# Antibody Fv mutations against a chaperone ATPase from Orrella

The target is an ATPase with chaperone activity from Orrella, possibly a single domain of it.

Target (residues cited without a prefix): MSDERQILIPQAFLRLYQHPVSGKPIAPRAWLEERHELCEDFSQLLAQQVQAKVLDLGITRDDALERVARGLDADPAPLSLSAQEISWVKSRVAEILYHG

Starting Fv (heavy chain H: and light chain L:, each numbered sequentially): VH: DVQLQESGPSLVKPSQTLSLTCSVTGDSGIFFILSWIRKFPGNRLEYMGYVYFTGKTFYNPSLKSRISITRDTSKNQYYLDLNSVTTEDTATYYCANGNLYYWGQGTLVTVSA VL: DIVLTQSPATLSVTPGNSVSLSCRASQSVYKHLHWYQQKSHESPRLLIKAVSESISGIPSRFSGSGSGTDFTLSINSVETEDFGMYFCQQSVSYPYTFGGGTKLEIK

Structure prediction before any mutation:
Amino acid sequence: MSDERQILIPQAFLRLYQHPVSGKPIAPRAWLEERHELCEDFSQLLAQQVQAKVLDLGITRDDALERVARGLDADPAPLSLSAQEISWVKSRVAEILYHG
Amino acid sequence: DVQLQESGPSLVKPSQTLSLTCSVTGDSGIFFILSWIRKFPGNRLEYMGYVYFTGKTFYNPSLKSRISITRDTSKNQYYLDLNSVTTEDTATYYCANGNLYYWGQGTLVTVSA
Amino acid sequence: DIVLTQSPATLSVTPGNSVSLSCRASQSVYKHLHWYQQKSHESPRLLIKAVSESISGIPSRFSGSGSGTDFTLSINSVETEDFGMYFCQQSVSYPYTFGGGTKLEIK
Repeated sequence: MSDERQILIPQAFLRLYQHPVSGKPIAPRAWLEERHELCEDFSQLLAQQVQAKVLDLGITRDDALERVARGLDADPAPLSLSAQEISWVKSRVAEILYHG
Repeated sequence: DVQLQESGPSLVKPSQTLSLTCSVTGDSGIFFILSWIRKFPGNRLEYMGYVYFTGKTFYNPSLKSRISITRDTSKNQYYLDLNSVTTEDTATYYCANGNLYYWGQGTLVTVSA
Repeated sequence: DIVLTQSPATLSVTPGNSVSLSCRASQSVYKHLHWYQQKSHESPRLLIKAVSESISGIPSRFSGSGSGTDFTLSINSVETEDFGMYFCQQSVSYPYTFGGGTKLEIK
């Protein structure tokens, strides 16, 4: 079902990997699909961590989200994510938490 | 900071299974991706595969029927099994993270009768 | 698999001189080309990521250039600690592949 998988990558993620002037992709489609899947899986797991922190510590969702975002900025080397991908992940985690 | 260390036997007989462990210490987090790479005599490097933080794996097609990469998240340990080895599998084996930034020290495995 | 061809296989240099190492890919790897150093009895060390991006803790005498299929690692004013093996690596598709390496040795 390769055609449906092409539709599933959000434009905001695709724009991370487009030439800033020409708009042409700077990576093959299969690579983009793999990077997006990684970043989405990571975002889903982080959102679960935020929800768990809210329950365990009794802090607000915004407080928990800010703590996670600061952790991502501190030393991302173990995550194997680019700075652009980390920025996307932060936005995606917020989206998951406030849209269900 | 993250540290990786390979362990296992240094000598394996042909037709046996080569089994190695990568122990990960330091702040790796729960989103760690672990790769295995080997270096043959003559300085040729081969990417063997990975295990994802969800348990998803990739295996180099050149090895796919013989290789298994698994993990134990409670011990923060990762395992390489390579079945039916021959002398051509003699190499230094490394574990590394997903973007190949952190590397273990490597362990030489000799396959010999 | 994407083949990376490195040249020369061996490069002899007097410390203080500058050198360039070549990596050629069998197909476009875009900017997903990385350089590693491996000294005797050590693990590979990432020097340059994504063609030209610097890595914290790596001396500024290391720099990278190129695009698509042709890439270069440059070392300005080689120091004695720089001798060893140098590998390029692509991350555009799995399996990741490495070049055959260039040995940098003292002249």

All structures and binding effects described here are computed predictions, not measurements.

## Step 1: H:Y52R and H:N97G

H:Y52 in CDR-H2 lies against L38 and hydrogen-bonds to its backbone, while H:N97 in CDR-H3 bonds to the backbone of A77. The double mutant scores far above the starting design and becomes the baseline. H:R52 keeps the L38 contact and forms salt bridges with E34 and E37, a charge match that probably explains much of the gain. H:G97 makes no stable contact. CDR-H1 also shifts: H:F32 gains F42 and L81, H:F31 loses F42 and L45, and H:I30 loses Q49.

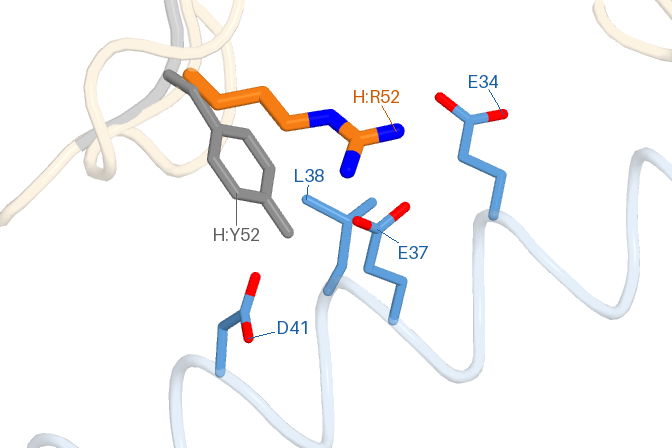
H:Y52R near E34, E37, L38 and D41, with the old side chain gray, the new one orange and target residues blue. Throughout, dashed lines are the polar contacts of just the one model drawn; the description keeps to bonds found in a majority of the models.

## Step 2: H:I30M and L:H32F

H:I30 in CDR-H1 only grazes L45 and P78, and L:H32 in CDR-L1 rests against W31. Predicted affinity is higher, and both mutations are carried forward. H:M30 remains peripheral, but L:F32 contacts A27 as well as W31. The larger, nonpolar ring plausibly covers this hydrophobic patch better.

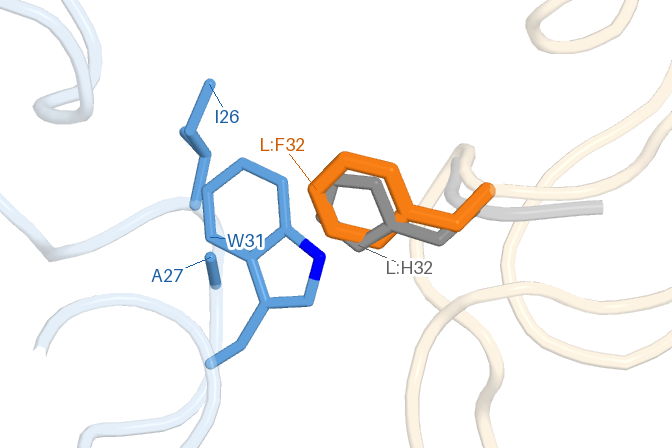
L:H32F beside I26, A27 and W31.

## Step 3: H:Y50A and H:F53R

In CDR-H2, H:Y50 brushes E34 and H:F53 lies across D41, F42 and L45. The variant scores below the baseline and is dropped. H:A50 has no stable contact, and H:R53 retains only L45. H:R52 gains a salt bridge with D41, which apparently cannot make up for the lost aromatic packing.

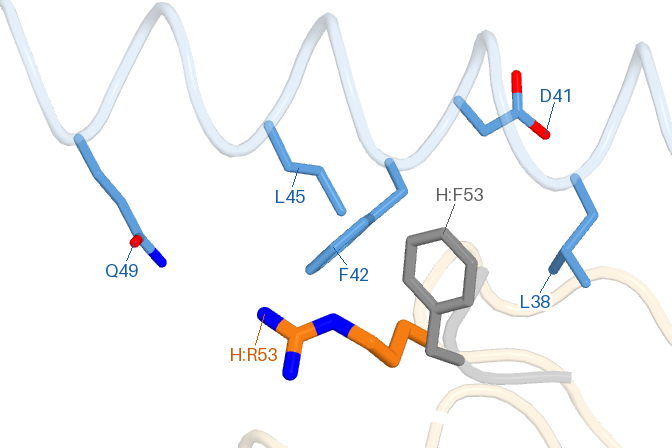
H:F53R with L38, D41, F42, L45 and Q49.

## Step 4: H:F32W and H:R52P

H:F32 in CDR-H1 sits among L38, F42, L79 and L81, and H:R52 pairs with E34 and E37. By the model, this mutant is far less likely to bind, so the baseline stands. No reliable binding pose emerges, leaving the cause uncertain. Proline cannot form the salt bridges, and tryptophan may crowd the hydrophobic site.

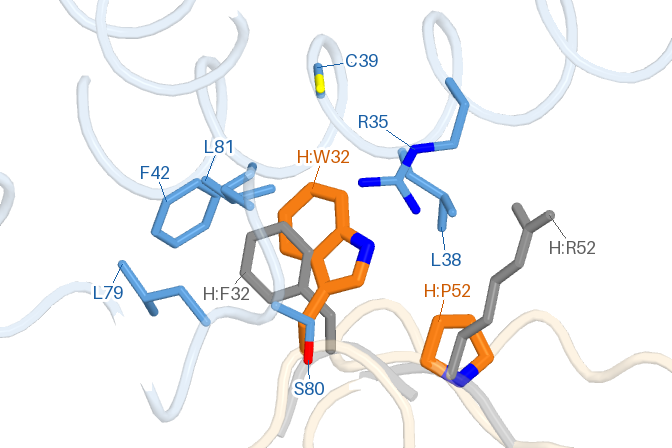
H:F32W and H:R52P with R35, L38, C39, F42, L79, S80 and L81.

## Step 5: H:K56N and L:F32Q

H:K56 in CDR-H2 forms a salt bridge with E37, and L:F32 covers A27 and W31. The mutations are predicted to diminish binding and are not kept. Neutral H:N56 loses E37, while polar L:Q32 touches only W31. Either loss could be responsible.

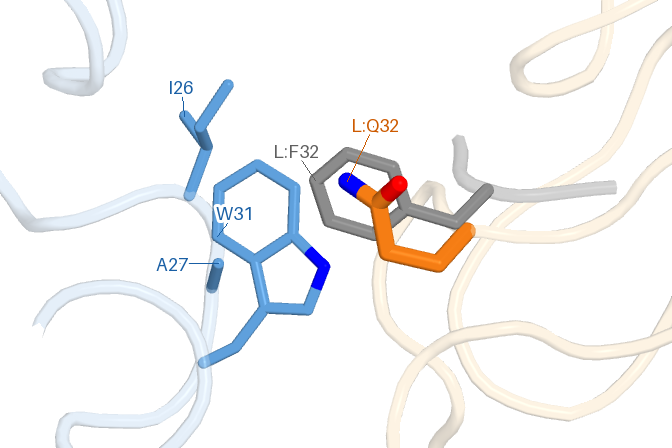
L:F32Q beside I26, A27 and W31.

## Step 6: H:F32P, H:G97N and H:Y101E

H:F32 contacts L38, F42, L79 and L81, whereas H:G97 and H:Y101 in CDR-H3 have no stable partners. Together the mutations are predicted to boost binding greatly, and they define the new baseline.

H:P32 keeps F42 and L79, and H:E101 just reaches A77. The restored H:N97 now hydrogen-bonds to S80 and the P78 backbone. H:G98 gains a backbone bond to S80 and framework residue H:V2 meets P78, although L:Y94 loses a hydrogen bond to E34. The added bonds around S80 are a likely source of the gain, perhaps helped by proline stiffening CDR-H1, but no single mutation can be credited.

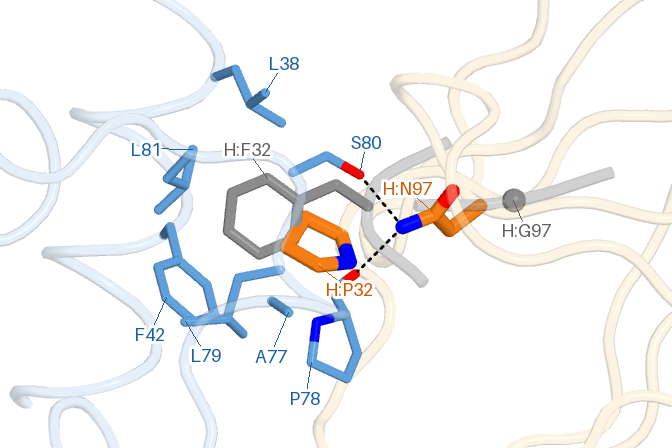
H:F32P and H:G97N with L38, F42 and target residues A77 to L81.

## Step 7: H:M30A, H:G98L and H:N99E

H:M30 now lies against F42 and L45, and the backbones of H:G98 and H:N99 hydrogen-bond to S80. Predicted affinity is much lower, and the variant is discarded. H:A30 only skims L79, and H:P32 loses F42. H:L98 keeps its bond to S80, but H:E99 and H:N97 lose theirs, and H:D27 approaches the like-charged D75. Thinner packing and fewer hydrogen bonds probably both contribute.

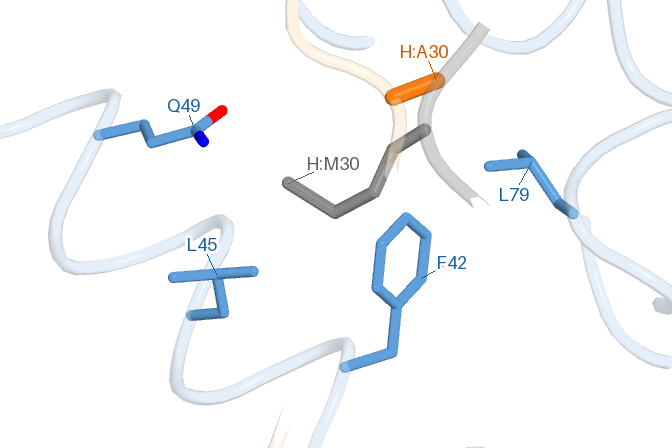
H:M30A near F42, L45, Q49 and L79.

## Step 8: H:Y50W, H:R52K and H:G98T

H:Y50 is marginally in contact with E34, H:R52 engages E34, E37 and L38, and H:G98 bonds to S80. This combination scores far below the baseline, which is retained. H:W50 finds no stable partner, H:K52 keeps only E37, and H:T98 touches S80 without the backbone bond. Lysine preserves the charge but seems unable to span both glutamates as arginine's broad guanidinium group does.

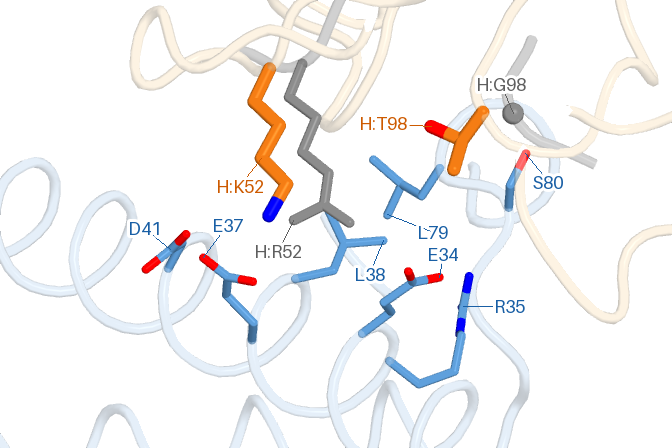
H:R52K and H:G98T with E34, R35, E37, L38, D41, L79 and S80.

## Step 9: H:Y102N and L:F32S

H:Y102 in CDR-H3 rests on A77, and L:F32 on A27 and W31. The pair is predicted to diminish binding sharply and is set aside. H:N102 hardly reaches A77 and P78, and L:S32 only grazes W31. Small polar side chains probably leave both nonpolar patches poorly covered.

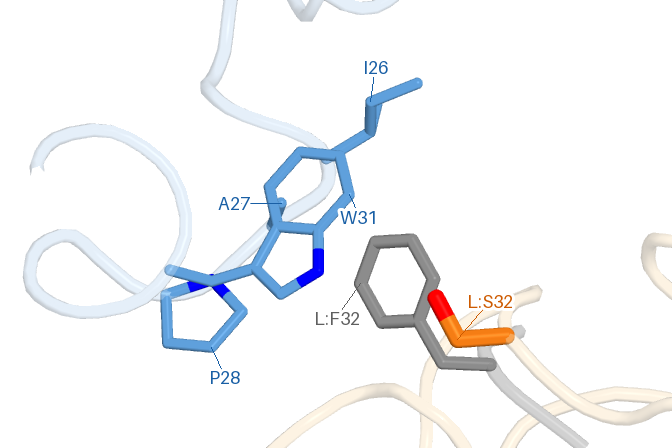
L:F32S near I26, A27, P28 and W31.

## Step 10: H:R52I and H:N99Q

H:R52 bridges E34 and E37 while touching L38, and H:N99 contacts S80 and bonds to it through its backbone. The model makes this variant much less likely to bind, leaving the baseline unchanged. H:Q99 preserves the S80 interactions and adds a bond to that residue's backbone. H:I52 has no stable contact, so losing the arginine is the likelier cause.

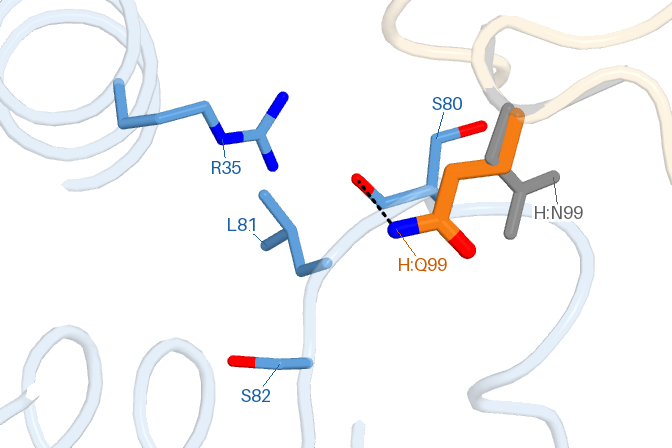
H:N99Q with R35, S80, L81 and S82.

## Step 11: H:K56H, H:N97H and H:N99R

H:K56 pairs with E37, H:N97 hydrogen-bonds to P78 and S80, and H:N99 bonds to S80. Predicted affinity falls far lower, and none of the mutations is adopted. H:H56 loses its salt bridge, and H:H97 touches P78 without hydrogen bonding. H:R99 contacts S80, L81 and S82 but loses the backbone bond and brings positive charge close to R35. H:R52 also releases E34. The added packing seems a poor trade for these polar interactions.

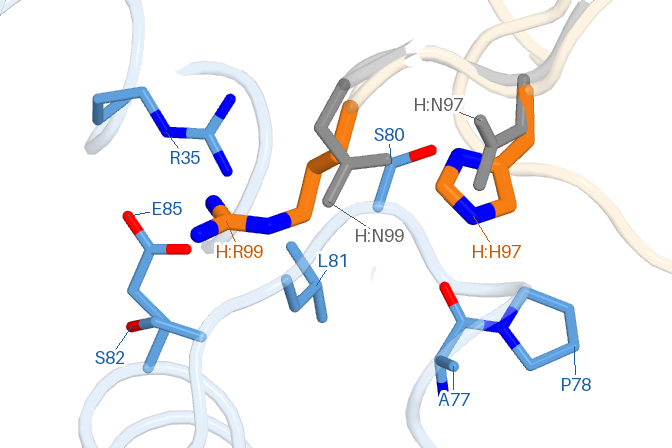
H:N99R and H:N97H with R35, A77, P78, S80, L81, S82 and E85.

## Step 12: H:P32F and L:V92T

H:P32 contacts F42 and L79, and L:V92 in CDR-L3 touches P28. The mutant scores below the baseline and is not retained. L:T92 still meets P28, but H:F32 now makes no stable contact, and H:D27 nears the like-charged D75. Phenylalanine packed well here before step 6, so its fit appears to depend on the surrounding residues.

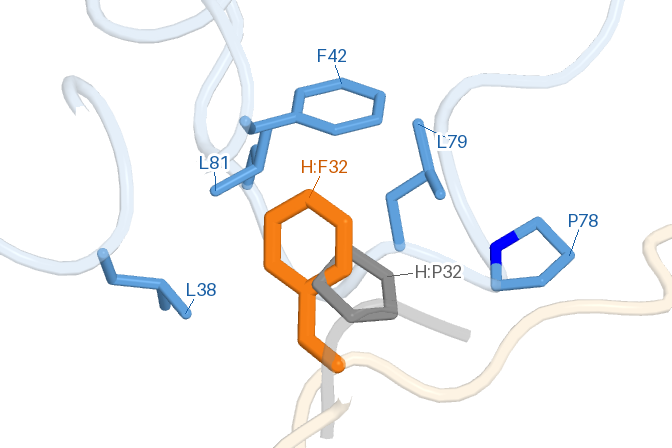
H:P32F near L38, F42, P78, L79 and L81.

## Step 13: H:I33W, H:T54I and L:F32M

H:I33 in CDR-H1 touches L38, H:T54 in CDR-H2 touches D41, and L:F32 covers A27 and W31. The result is less likely to bind, by the model, and the baseline holds. All these contacts persist. H:W33 also reaches S80, H:R52 adds a salt bridge with D41, and H:N99 adds a hydrogen bond to S80. The contacts do not explain the decline.

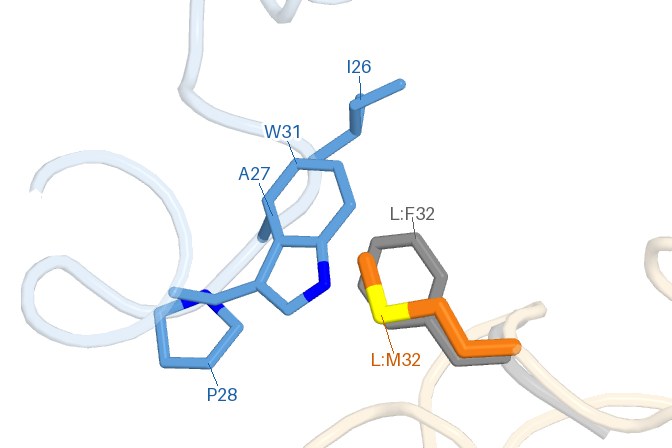
L:F32M beside I26, A27, P28 and W31.

## Step 14: H:M30Q and H:Y50R

H:M30 packs against F42 and L45, while H:Y50 brushes E34. Predicted affinity is essentially unchanged, so the baseline is kept. H:Q30 retains F42 and trades L45 for a hydrogen bond to Q49. H:R50 forms a salt bridge with E34, and H:R52 gains a bond to the E34 backbone. These gains may be offset by lost packing or the cost of burying polar groups.

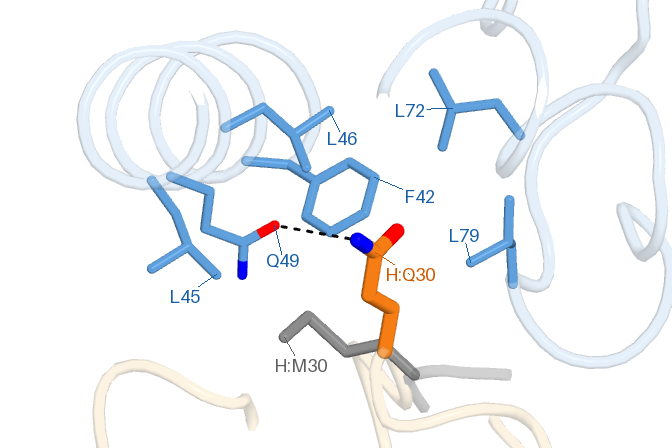
H:M30Q with F42, L45, L46, Q49, L72 and L79.

## Step 15: H:R52S and H:F53Y

H:R52 engages E34, E37 and L38, and neighboring H:F53 contacts D41, F42 and L45. The variant scores far below the baseline and is dropped. H:Y53 keeps the ring's contacts and adds hydrogen bonds to the backbone of L38, D41 and F42. H:S52 has no stable contact, again pointing to the missing salt bridges.

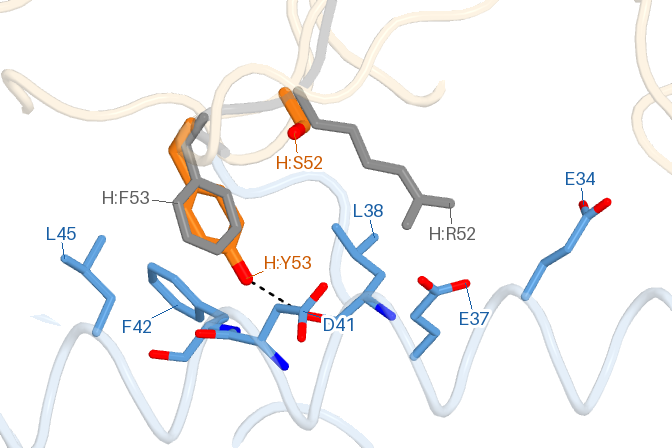
H:F53Y and H:R52S with E34, E37, L38, D41, F42 and L45.

## Step 16: H:P32R and L:F32I

H:P32 sits against F42 and L79, and L:F32 against A27 and W31. The mutations are predicted to diminish binding and are not carried forward. H:R32 only skims P78, L:I32 loses A27, and H:N97 loses its bond to S80. Arginine is probably ill suited to the hydrophobic site, and isoleucine may lack the ring's reach.

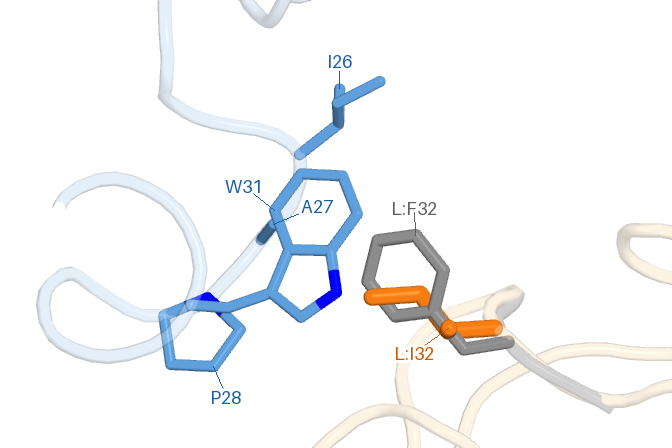
L:F32I beside I26, A27, P28 and W31.

## Final design

The best design overall comes from step 6. It carries H:I30M, H:F32P, H:Y52R, H:Y101E and L:H32F, with H:N97 restored. It scores far above the starting design, and its interface is predicted with confidence.

Final Fv: VH: DVQLQESGPSLVKPSQTLSLTCSVTGDSGMFPILSWIRKFPGNRLEYMGYVRFTGKTFYNPSLKSRISITRDTSKNQYYLDLNSVTTEDTATYYCANGNLEYWGQGTLVTVSA VL: DIVLTQSPATLSVTPGNSVSLSCRASQSVYKFLHWYQQKSHESPRLLIKAVSESISGIPSRFSGSGSGTDFTLSINSVETEDFGMYFCQQSVSYPYTFGGGTKLEIK

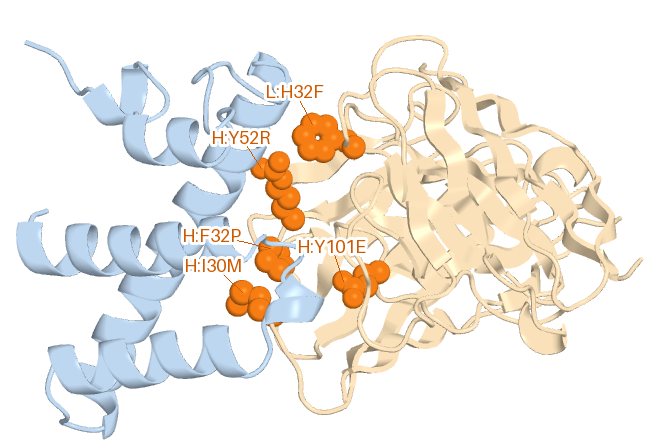
The final complex, with the target pale blue, the binder pale orange and side chains that differ from the start as orange spheres.

## What the predictions favor at this target

Because every step combines mutations, the preferences at individual positions are inferences.

The most consistent is arginine at H:52, spanning E34 and E37, with H:K56 also pairing with E37. Every variant that replaces this arginine scores far lower, even with lysine.

The helical surface at L38, F42 and L45 favors mainly nonpolar partners: H:I33, an aromatic ring at H:53, and a long side chain such as H:M30, where glutamine may also serve. Compact H:P32 fits against F42 and L79. In the light chain, phenylalanine is favored at L:32 over A27 and W31, flanked by L:Y30 on I26 to P28, L:V92 on P28 and a backbone bond from L:S91 to W31.

Around A77 to S80, the predictions favor hydrogen bonds from the H:N97 side chain and the backbones of H:G98 and H:N99, with H:Y102 covering A77.

They disfavor small polar residues or arginine in place of the hydrophobic contacts, positive charge near R35, and changes that bring acidic residues toward D75. Extra salt bridges or hydrogen bonds do not by themselves raise predicted affinity, particularly when established contacts are lost.